# Designing a minibinder against proteasome assembly chaperone 3

The binder covers a surface of proteasome assembly chaperone 3 from Brachionus that is built mostly from strands and loops. Phenylalanines and leucines give it a hydrophobic character, while lysines, aspartates and exposed backbone offer polar partners. The binder itself has 64 residues and four helices.

Target sequence: MTDVELSDIELRLKKYSIENQNLLKFKKLVKIDSTNVDLICIDYSDKLFLSISTNDRFGSVLFAKSEKVSGLAERIFTIKQLFGQSEITLEVFSRSLAEKLYKLFSIEKPILLSIGIKKDQLENLNLFKAIEKNILELFRD

Starting binder: MKKFDLERFVEIAEKANKEGKAKNYKDLFEYLPKEDVEAFLEEFEGALPEEVVKEIKKILKKKQ

Structure prediction before any mutation:
Amino acid sequence: MTDVELSDIELRLKKYSIENQNLLKFKKLVKIDSTNVDLICIDYSDKLFLSISTNDRFGSVLFAKSEKVSGLAERIFTIKQLFGQSEITLEVFSRSLAEKLYKLFSIEKPILLSIGIKKDQLENLNLFKAIEKNILELFRD
Amino acid sequence: MKKFDLERFVEIAEKANKEGKAKNYKDLFEYLPKEDVEAFLEEFEGALPEEVVKEIKKILKKKQ
Repeated sequence: MTDVELSDIELRLKKYSIENQNLLKFKKLVKIDSTNVDLICIDYSDKLFLSISTNDRFGSVLFAKSEKVSGLAERIFTIKQLFGQSEITLEVFSRSLAEKLYKLFSIEKPILLSIGIKKDQLENLNLFKAIEKNILELFRD
Repeated sequence: MKKFDLERFVEIAEKANKEGKAKNYKDLFEYLPKEDVEAFLEEFEGALPEEVVKEIKKILKKKQ
């Protein structure tokens, strides 16, 4: 009677552990001035998932892709906002981060970025600069 | 069912956005086919805020 229930529970726990623990690159809460920022990175085989969140928000999601273009030495970085209000600050931040992850750590796969930052913080360029620095330091480790 | 396909997800999200149907995550997930919502949840559920997961699951239930 309990064998079927134990098997099902064990399968769910094993699947959950594999997907979250084996692929998790980092999860860290950092404090930047008076703002707590939750940083999560999951390193999938075909993409990178990066979550940057204040206050458990699911604000904007952006897609960052680099492409090798025939005849050019440089890669082309394309940023697409998938939902939420289009914000130049988020696009600039995402492009800068994607370019540095490629240059410093050879990250060539697409990046899915979840950025949950309050509207009144979108003008805080020092916050975004510090977030980028913390992310790059976490990749170095 | 249903390996999450990032390029497919991006294509659908862009189409929804052009149609004015992706102003927030709830609009996008209402637009997505059932199979794509299921694949998204299977891929990302453990990395998303609990309230967001609950809302996406509510939307998925309505698609039946």

All structures and effects on binding described here are computed by a model, not measured. Each mutant is compared with the parent sequence, meaning the best design so far, and all mutations are in the binder.

## A13D/E43N

Predicted binding is far weaker with A13D/E43N. In the parent sequence, Ala13 in helix 1 rests against target Leu82. Binder Glu43 in helix 3 lies against target Tyr44 and Lys47, forming a salt bridge with the lysine. The model cannot place the mutant reliably, so its contacts are unknown. Putting a charge beside a leucine and removing a salt bridge could both be costly, but the pair does not separate these effects.

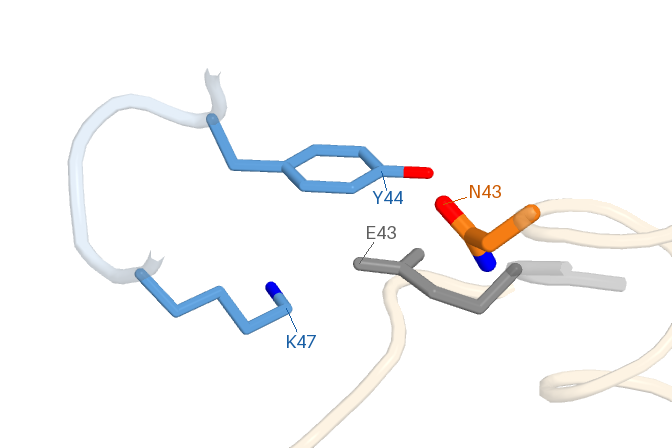
E43N is shown near target Tyr44 and Lys47, with the old side chain in gray, the new one in orange and target residues in blue. The close-ups each come from a single predicted structure, whose polar contacts are dashed; the text counts only contacts that most of the models share.

## F4E/E7Q/E43N

The triple mutant F4E/E7Q/E43N underperforms badly in silico. It gives up the aromatic ring of binder Phe4, which reaches from the opening loop to target Lys47. It also neutralizes binder Glu7 in helix 1 and Glu43, the salt bridge partners of target Lys65 and Lys47. No dependable pose emerges. E43N is common to both mutants so far, which makes it a suspect without isolating it.

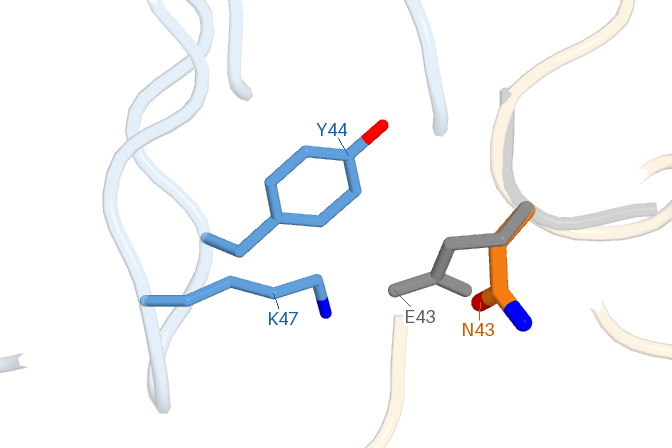
E43N is shown with target Tyr44 and Lys47, with the mutant laid onto the parent's pose.

## L6F

L6F is predicted to impair binding severely. Binder Leu6, in helix 1, nestles among target Lys47, Phe63, Pro110 and Leu112. Phenylalanine is also hydrophobic, yet the model finds no convincing way to dock the mutant. The likely lesson is one of shape: a site that fits a branched leucine may have no room for a larger, rigid ring.

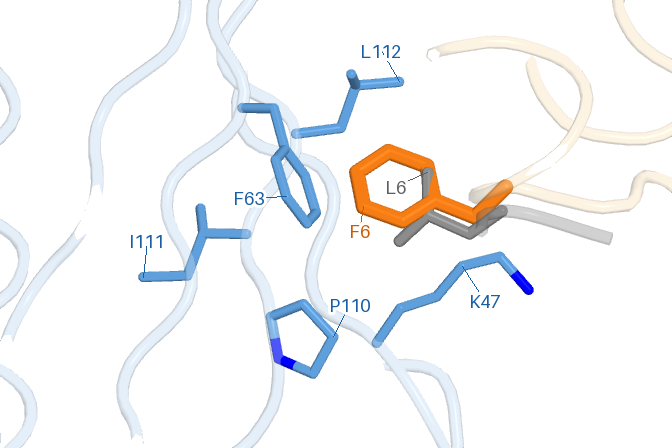
L6F is shown among target Lys47, Phe63, Pro110, Ile111 and Leu112.

## N17Q

With N17Q, predicted binding is stronger. Binder Asn17 in helix 1 hydrogen bonds to the backbone of target Gln81. Glutamine keeps that bond and also leans on target Leu82. Its extra methylene seems to add packing while preserving the amide. N17Q joins the parent sequence.

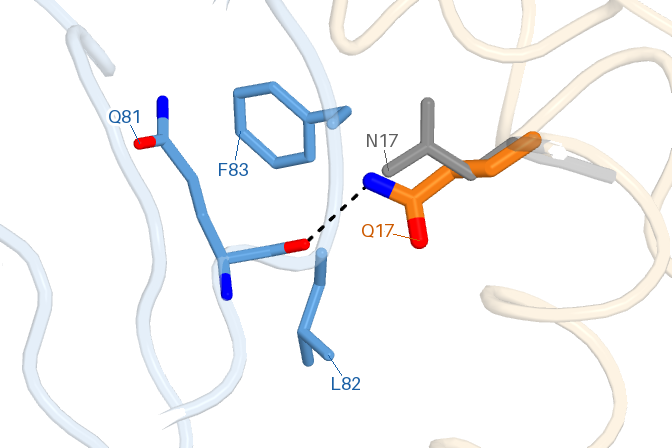
N17Q is shown beside target Gln81, Leu82 and Phe83.

## Y25K/L48I

By the model, Y25K/L48I is much less likely to bind. Binder Tyr25 in helix 2 contacts target Phe58 and Phe83, and binder Leu48, in the loop after helix 3, also meets Phe58. The mutant's placement is too uncertain to interpret. Lysine is probably a poor substitute for a ring among phenylalanines, although the different branching of isoleucine may matter too.

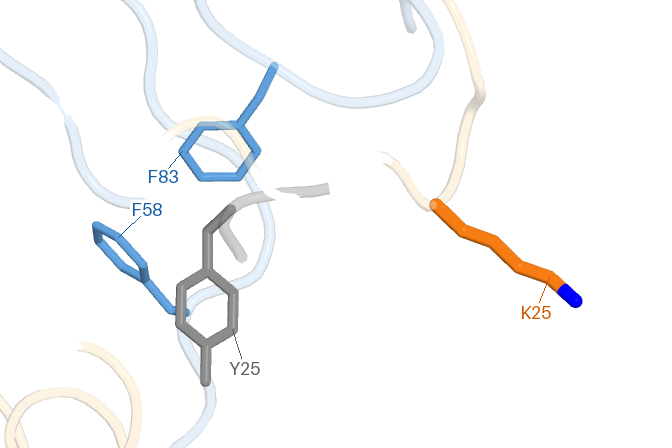
Y25K is shown with target Phe58 and Phe83, with the mutant superimposed on the parent's pose.

## Q17L/A22V

Q17L/A22V is predicted to be very harmful. Leucine lacks the amide with which binder Gln17 bonds to target Gln81, and it only grazes Gln81 and Leu82. Binder Ala22, in the loop after helix 1, sits against target Phe83 and makes a backbone-to-backbone hydrogen bond with target Gly84. Valine loses that bond and hardly reaches Phe83, perhaps because its branched side chain crowds the loop. Either loss could contribute.

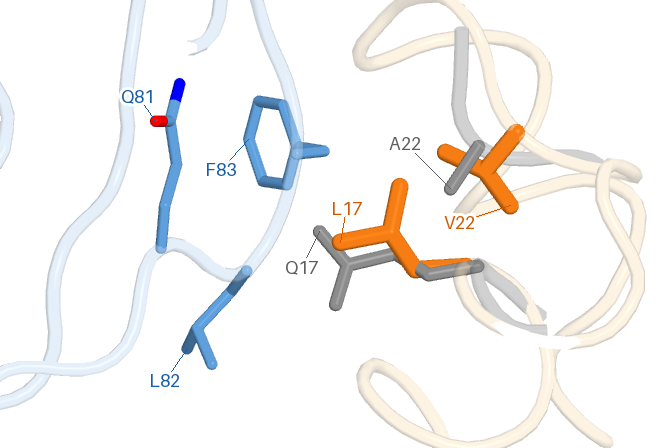
Q17L and A22V are shown near target Gln81, Leu82 and Phe83.

## E43V/P49M

E43V/P49M gives far weaker predicted binding. Valine cannot replace the salt bridge from binder Glu43 to target Lys47. Binder Pro49, in the loop before helix 4, touches target Asp56, and methionine would remove the backbone restraint of the proline ring. With no trustworthy pose for the mutant, both explanations stay open.

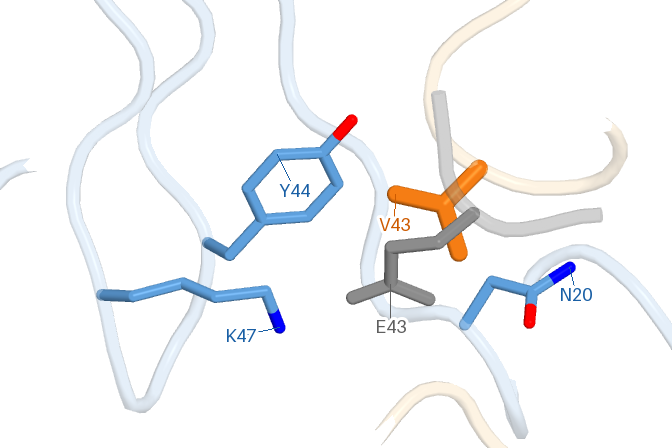
E43V is shown with target Asn20, Tyr44 and Lys47.

## A22S

On its own, A22S underperforms the parent sequence in silico. Binder Ser22 retains the backbone bond to target Gly84 and adds a hydrogen bond to the backbone of target Leu82, but it loses alanine's contact with target Phe83. A new hydrogen bond need not be a net gain, because both partners must first shed water. Here it may not repay the lost packing, and the parent keeps Ala22.

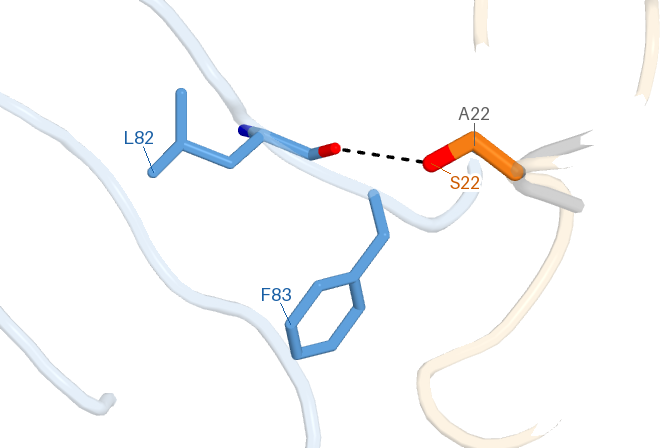
A22S is shown beside target Leu82 and Phe83.

## E30K/A47V/I56L

Together, E30K/A47V/I56L are predicted to improve binding. In the loop after helix 3, binder Ala47 contacts only target Phe49, whereas the larger valine reaches target Ile42 as well. Binder positions 30 in helix 2 and 56 in helix 4 have no consistent contact with the target before or after. Fuller coverage of the hydrophobic strands is a plausible reason for the gain, but A47V is not isolated. All three mutations are carried forward.

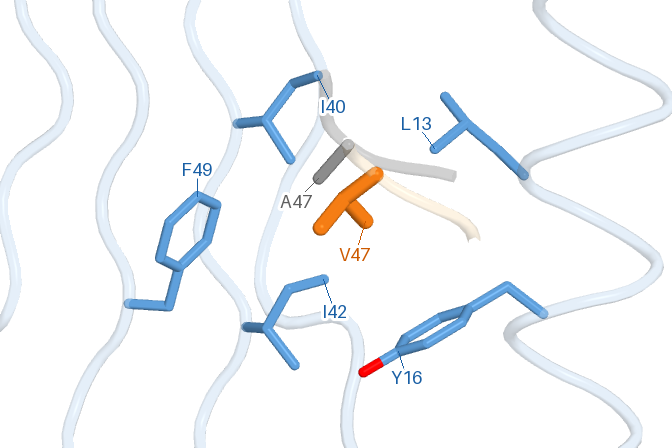
A47V is shown with target Leu13, Tyr16, Ile40, Ile42 and Phe49.

## D27S

D27S is predicted to be harmless, though it brings no clear benefit. Neither aspartate nor serine at this helix 2 position engages the target persistently, which fits the lack of effect. The parent sequence keeps Asp27.

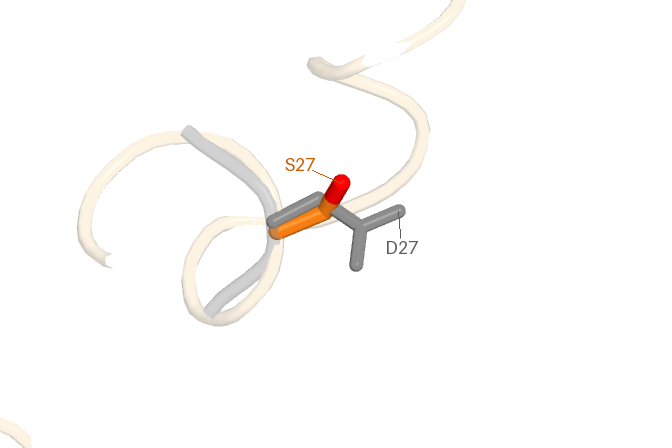
D27S is shown with no target residue close enough to draw.

## E42N

Predicted binding is about the same with E42N. Binder Glu42 in helix 3 pairs with target Lys15 in the starting design, but it has no stable partner in the current parent, and asparagine finds none either. That early salt bridge appears dispensable. The mutation is not kept.

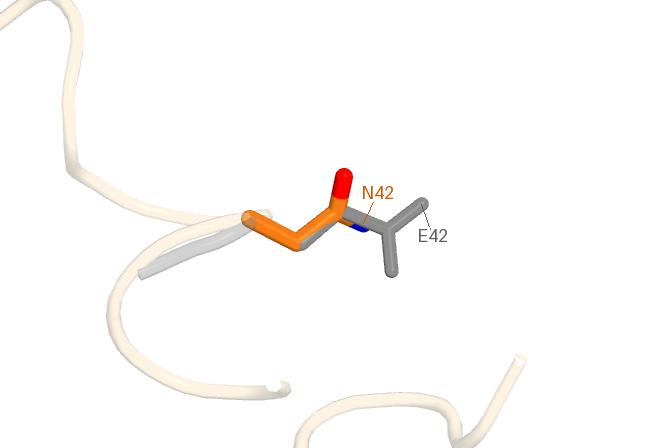
E42N is shown without target residues, as none lies near enough.

## E43N

E43N alone is predicted to impair binding greatly. Binder Asn43 retains the backbone hydrogen bond to target Tyr44, but loses the packing against Tyr44 and Lys47 along with the salt bridge. Neighboring binder Phe44 also loses touch with target Lys47. Neither a new backbone bond from binder Phe4 to that lysine nor removal of the like charge near target Asp46 makes up the difference.

Glutamate's length and charge therefore seem important here. This mutation could be enough to explain the two earlier mutants containing it, although that does not clear their other mutations.

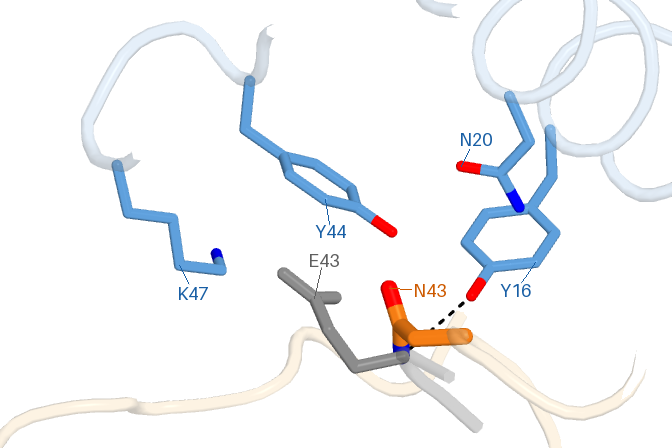
E43N is shown with target Tyr16, Asn20, Tyr44 and Lys47.

## G46S

G46S roughly matches the parent sequence in silico. Binder Gly46, in the loop after helix 3, makes no lasting contact, while serine hydrogen bonds to target Asn20. Such a bond may be worth little more than the bonds to water it replaces. Glycine stays.

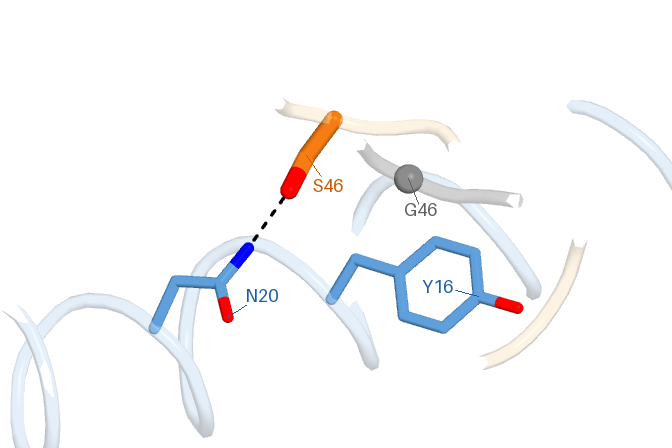
G46S is shown near target Tyr16 and Asn20.

## Q17H

Q17H makes the design far less likely to bind, by the model. Histidine loses glutamine's hydrogen bond to the backbone of target Gln81 and its packing against Leu82. It merely brushes those residues and target Gly84 and Ser86. Histidine can form hydrogen bonds, but its bulky ring presumably cannot adopt the geometry available to the amide of asparagine or glutamine.

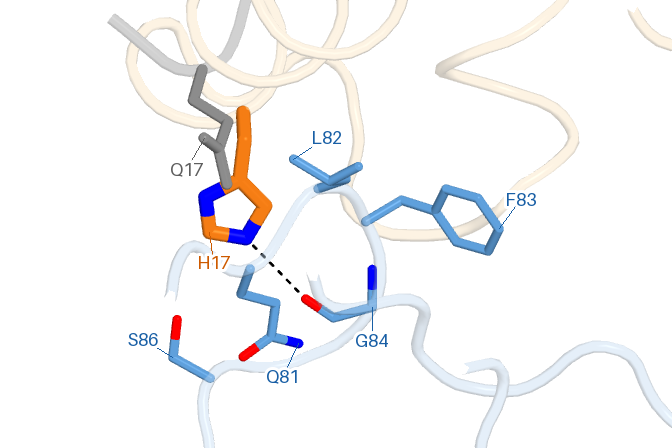
Q17H is shown with target Gln81, Leu82, Phe83, Gly84 and Ser86.

## A22S/L28F

The pair A22S/L28F outperforms the parent sequence in silico. Binder Phe28 in helix 2 meets target Phe83, as leucine did, and this time binder Ser22 keeps both the Phe83 contact and the bond to target Gly84. Binder Phe9 and Phe29 also close around Phe83, and binder Lys23 gains a backbone-to-backbone bond with target Gln85. In exchange, binder Glu7 loses its salt bridge to target Lys65, and binder Gln17 its packing against target Leu82.

An aromatic cluster around target Phe83 may explain the gain. The earlier A22S result points toward L28F, but that test used a different parent, and L28F is not tested alone. Both mutations are carried forward.

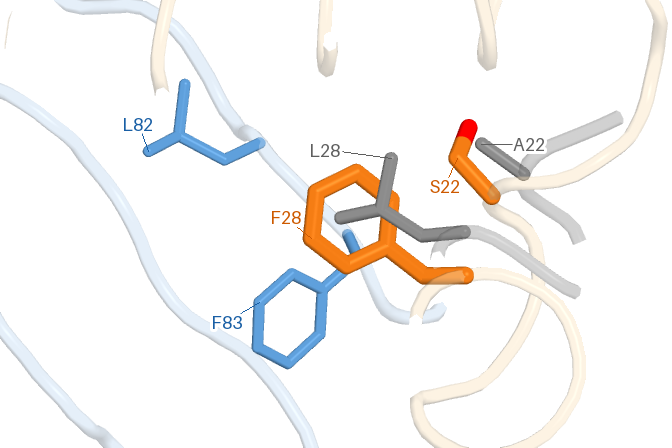
A22S and L28F are shown beside target Leu82 and Phe83.

## E45F/P49W

Predicted binding is much weaker for E45F/P49W. Both positions lie in the loop between binder helices 3 and 4. In the parent, Glu45 skims target Leu13 and Tyr16, while Pro49 rests on target Asp56 and Phe58. In the mutant the binder shifts, bringing its Phe45 onto target Phe58 and its Trp49 onto target Leu13.

Binder Gln17 gains contacts with target Gln81, Leu82 and Gly84, but binder Phe9 leaves target Leu82 and Phe83, and binder Lys23 loses its bond to target Gln85. The large rings seem to find partners at the expense of the overall fit, and neither is kept.

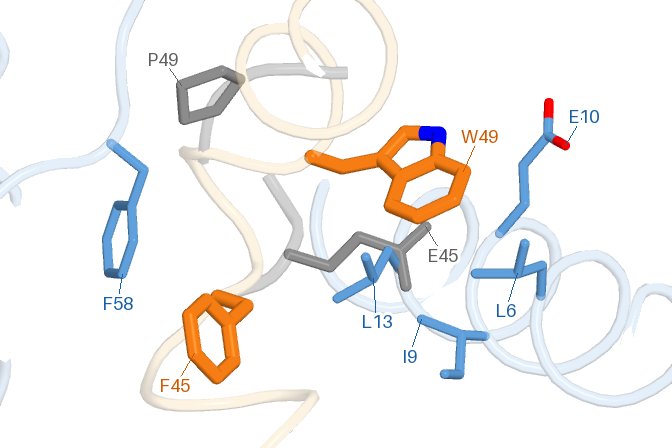
P49W and E45F are shown with target Leu6, Ile9, Glu10, Leu13 and Phe58, with the parent laid onto the new pose.

## The final design and what the target wants

The best design overall carries N17Q/A22S/L28F/E30K/A47V/I56L, and its predicted binding is far stronger than that of the start, with a confidently modelled interface.

Final sequence: MKKFDLERFVEIAEKAQKEGKSKNYKDFFKYLPKEDVEAFLEEFEGVLPEEVVKELKKILKKKQ

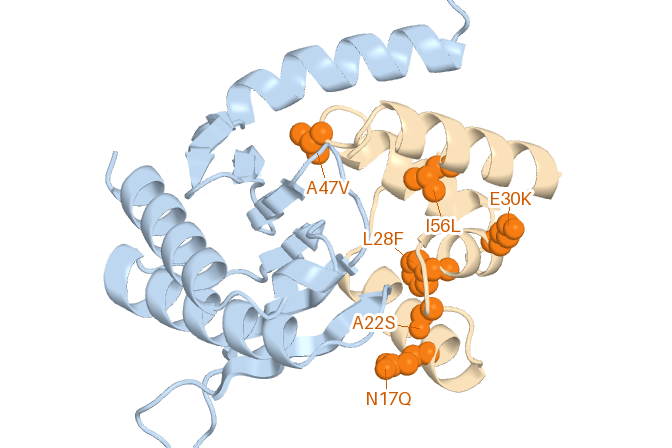
The whole final complex is shown with the target in pale blue, the binder in pale orange and the side chains that differ from the start as orange spheres.

The predictions favor closely fitted hydrophobic side chains. Binder Phe9, Tyr25, Phe28 and Phe29 surround target Phe83, while binder Phe9, Val10 and Ala13 cover target Leu82. Target Phe58 is met by binder Tyr25, Leu48, Pro49 and Val52. On the strands, binder Phe44 and Val47 cover target Phe49, and the site beside target Phe63 and Leu112 prefers leucine to phenylalanine at binder position 6.

Among polar groups, the clearest preference is for glutamate at binder position 43, paired with target Lys47. Glutamine is the favored residue of those tried at binder position 17, although it is not a main contact in the final model. A small residue at binder position 22 suits the backbone pairing of that loop with target Gly84 and Gln85. Binder Glu14 also pairs with target Lys80, but its contribution is untested. Binder positions 27, 42 and 46 tolerate the mutations tried.

The predictions argue against neutralizing binder Glu43, putting a ring at position 6 or giving up the amide at position 17. Less certainly, because the mutations came in combination, they disfavor charges at binder positions 4, 13 and 25, and bulky replacements at 45 and 49. In this model, an added contact seems most useful when it preserves the packing already in place.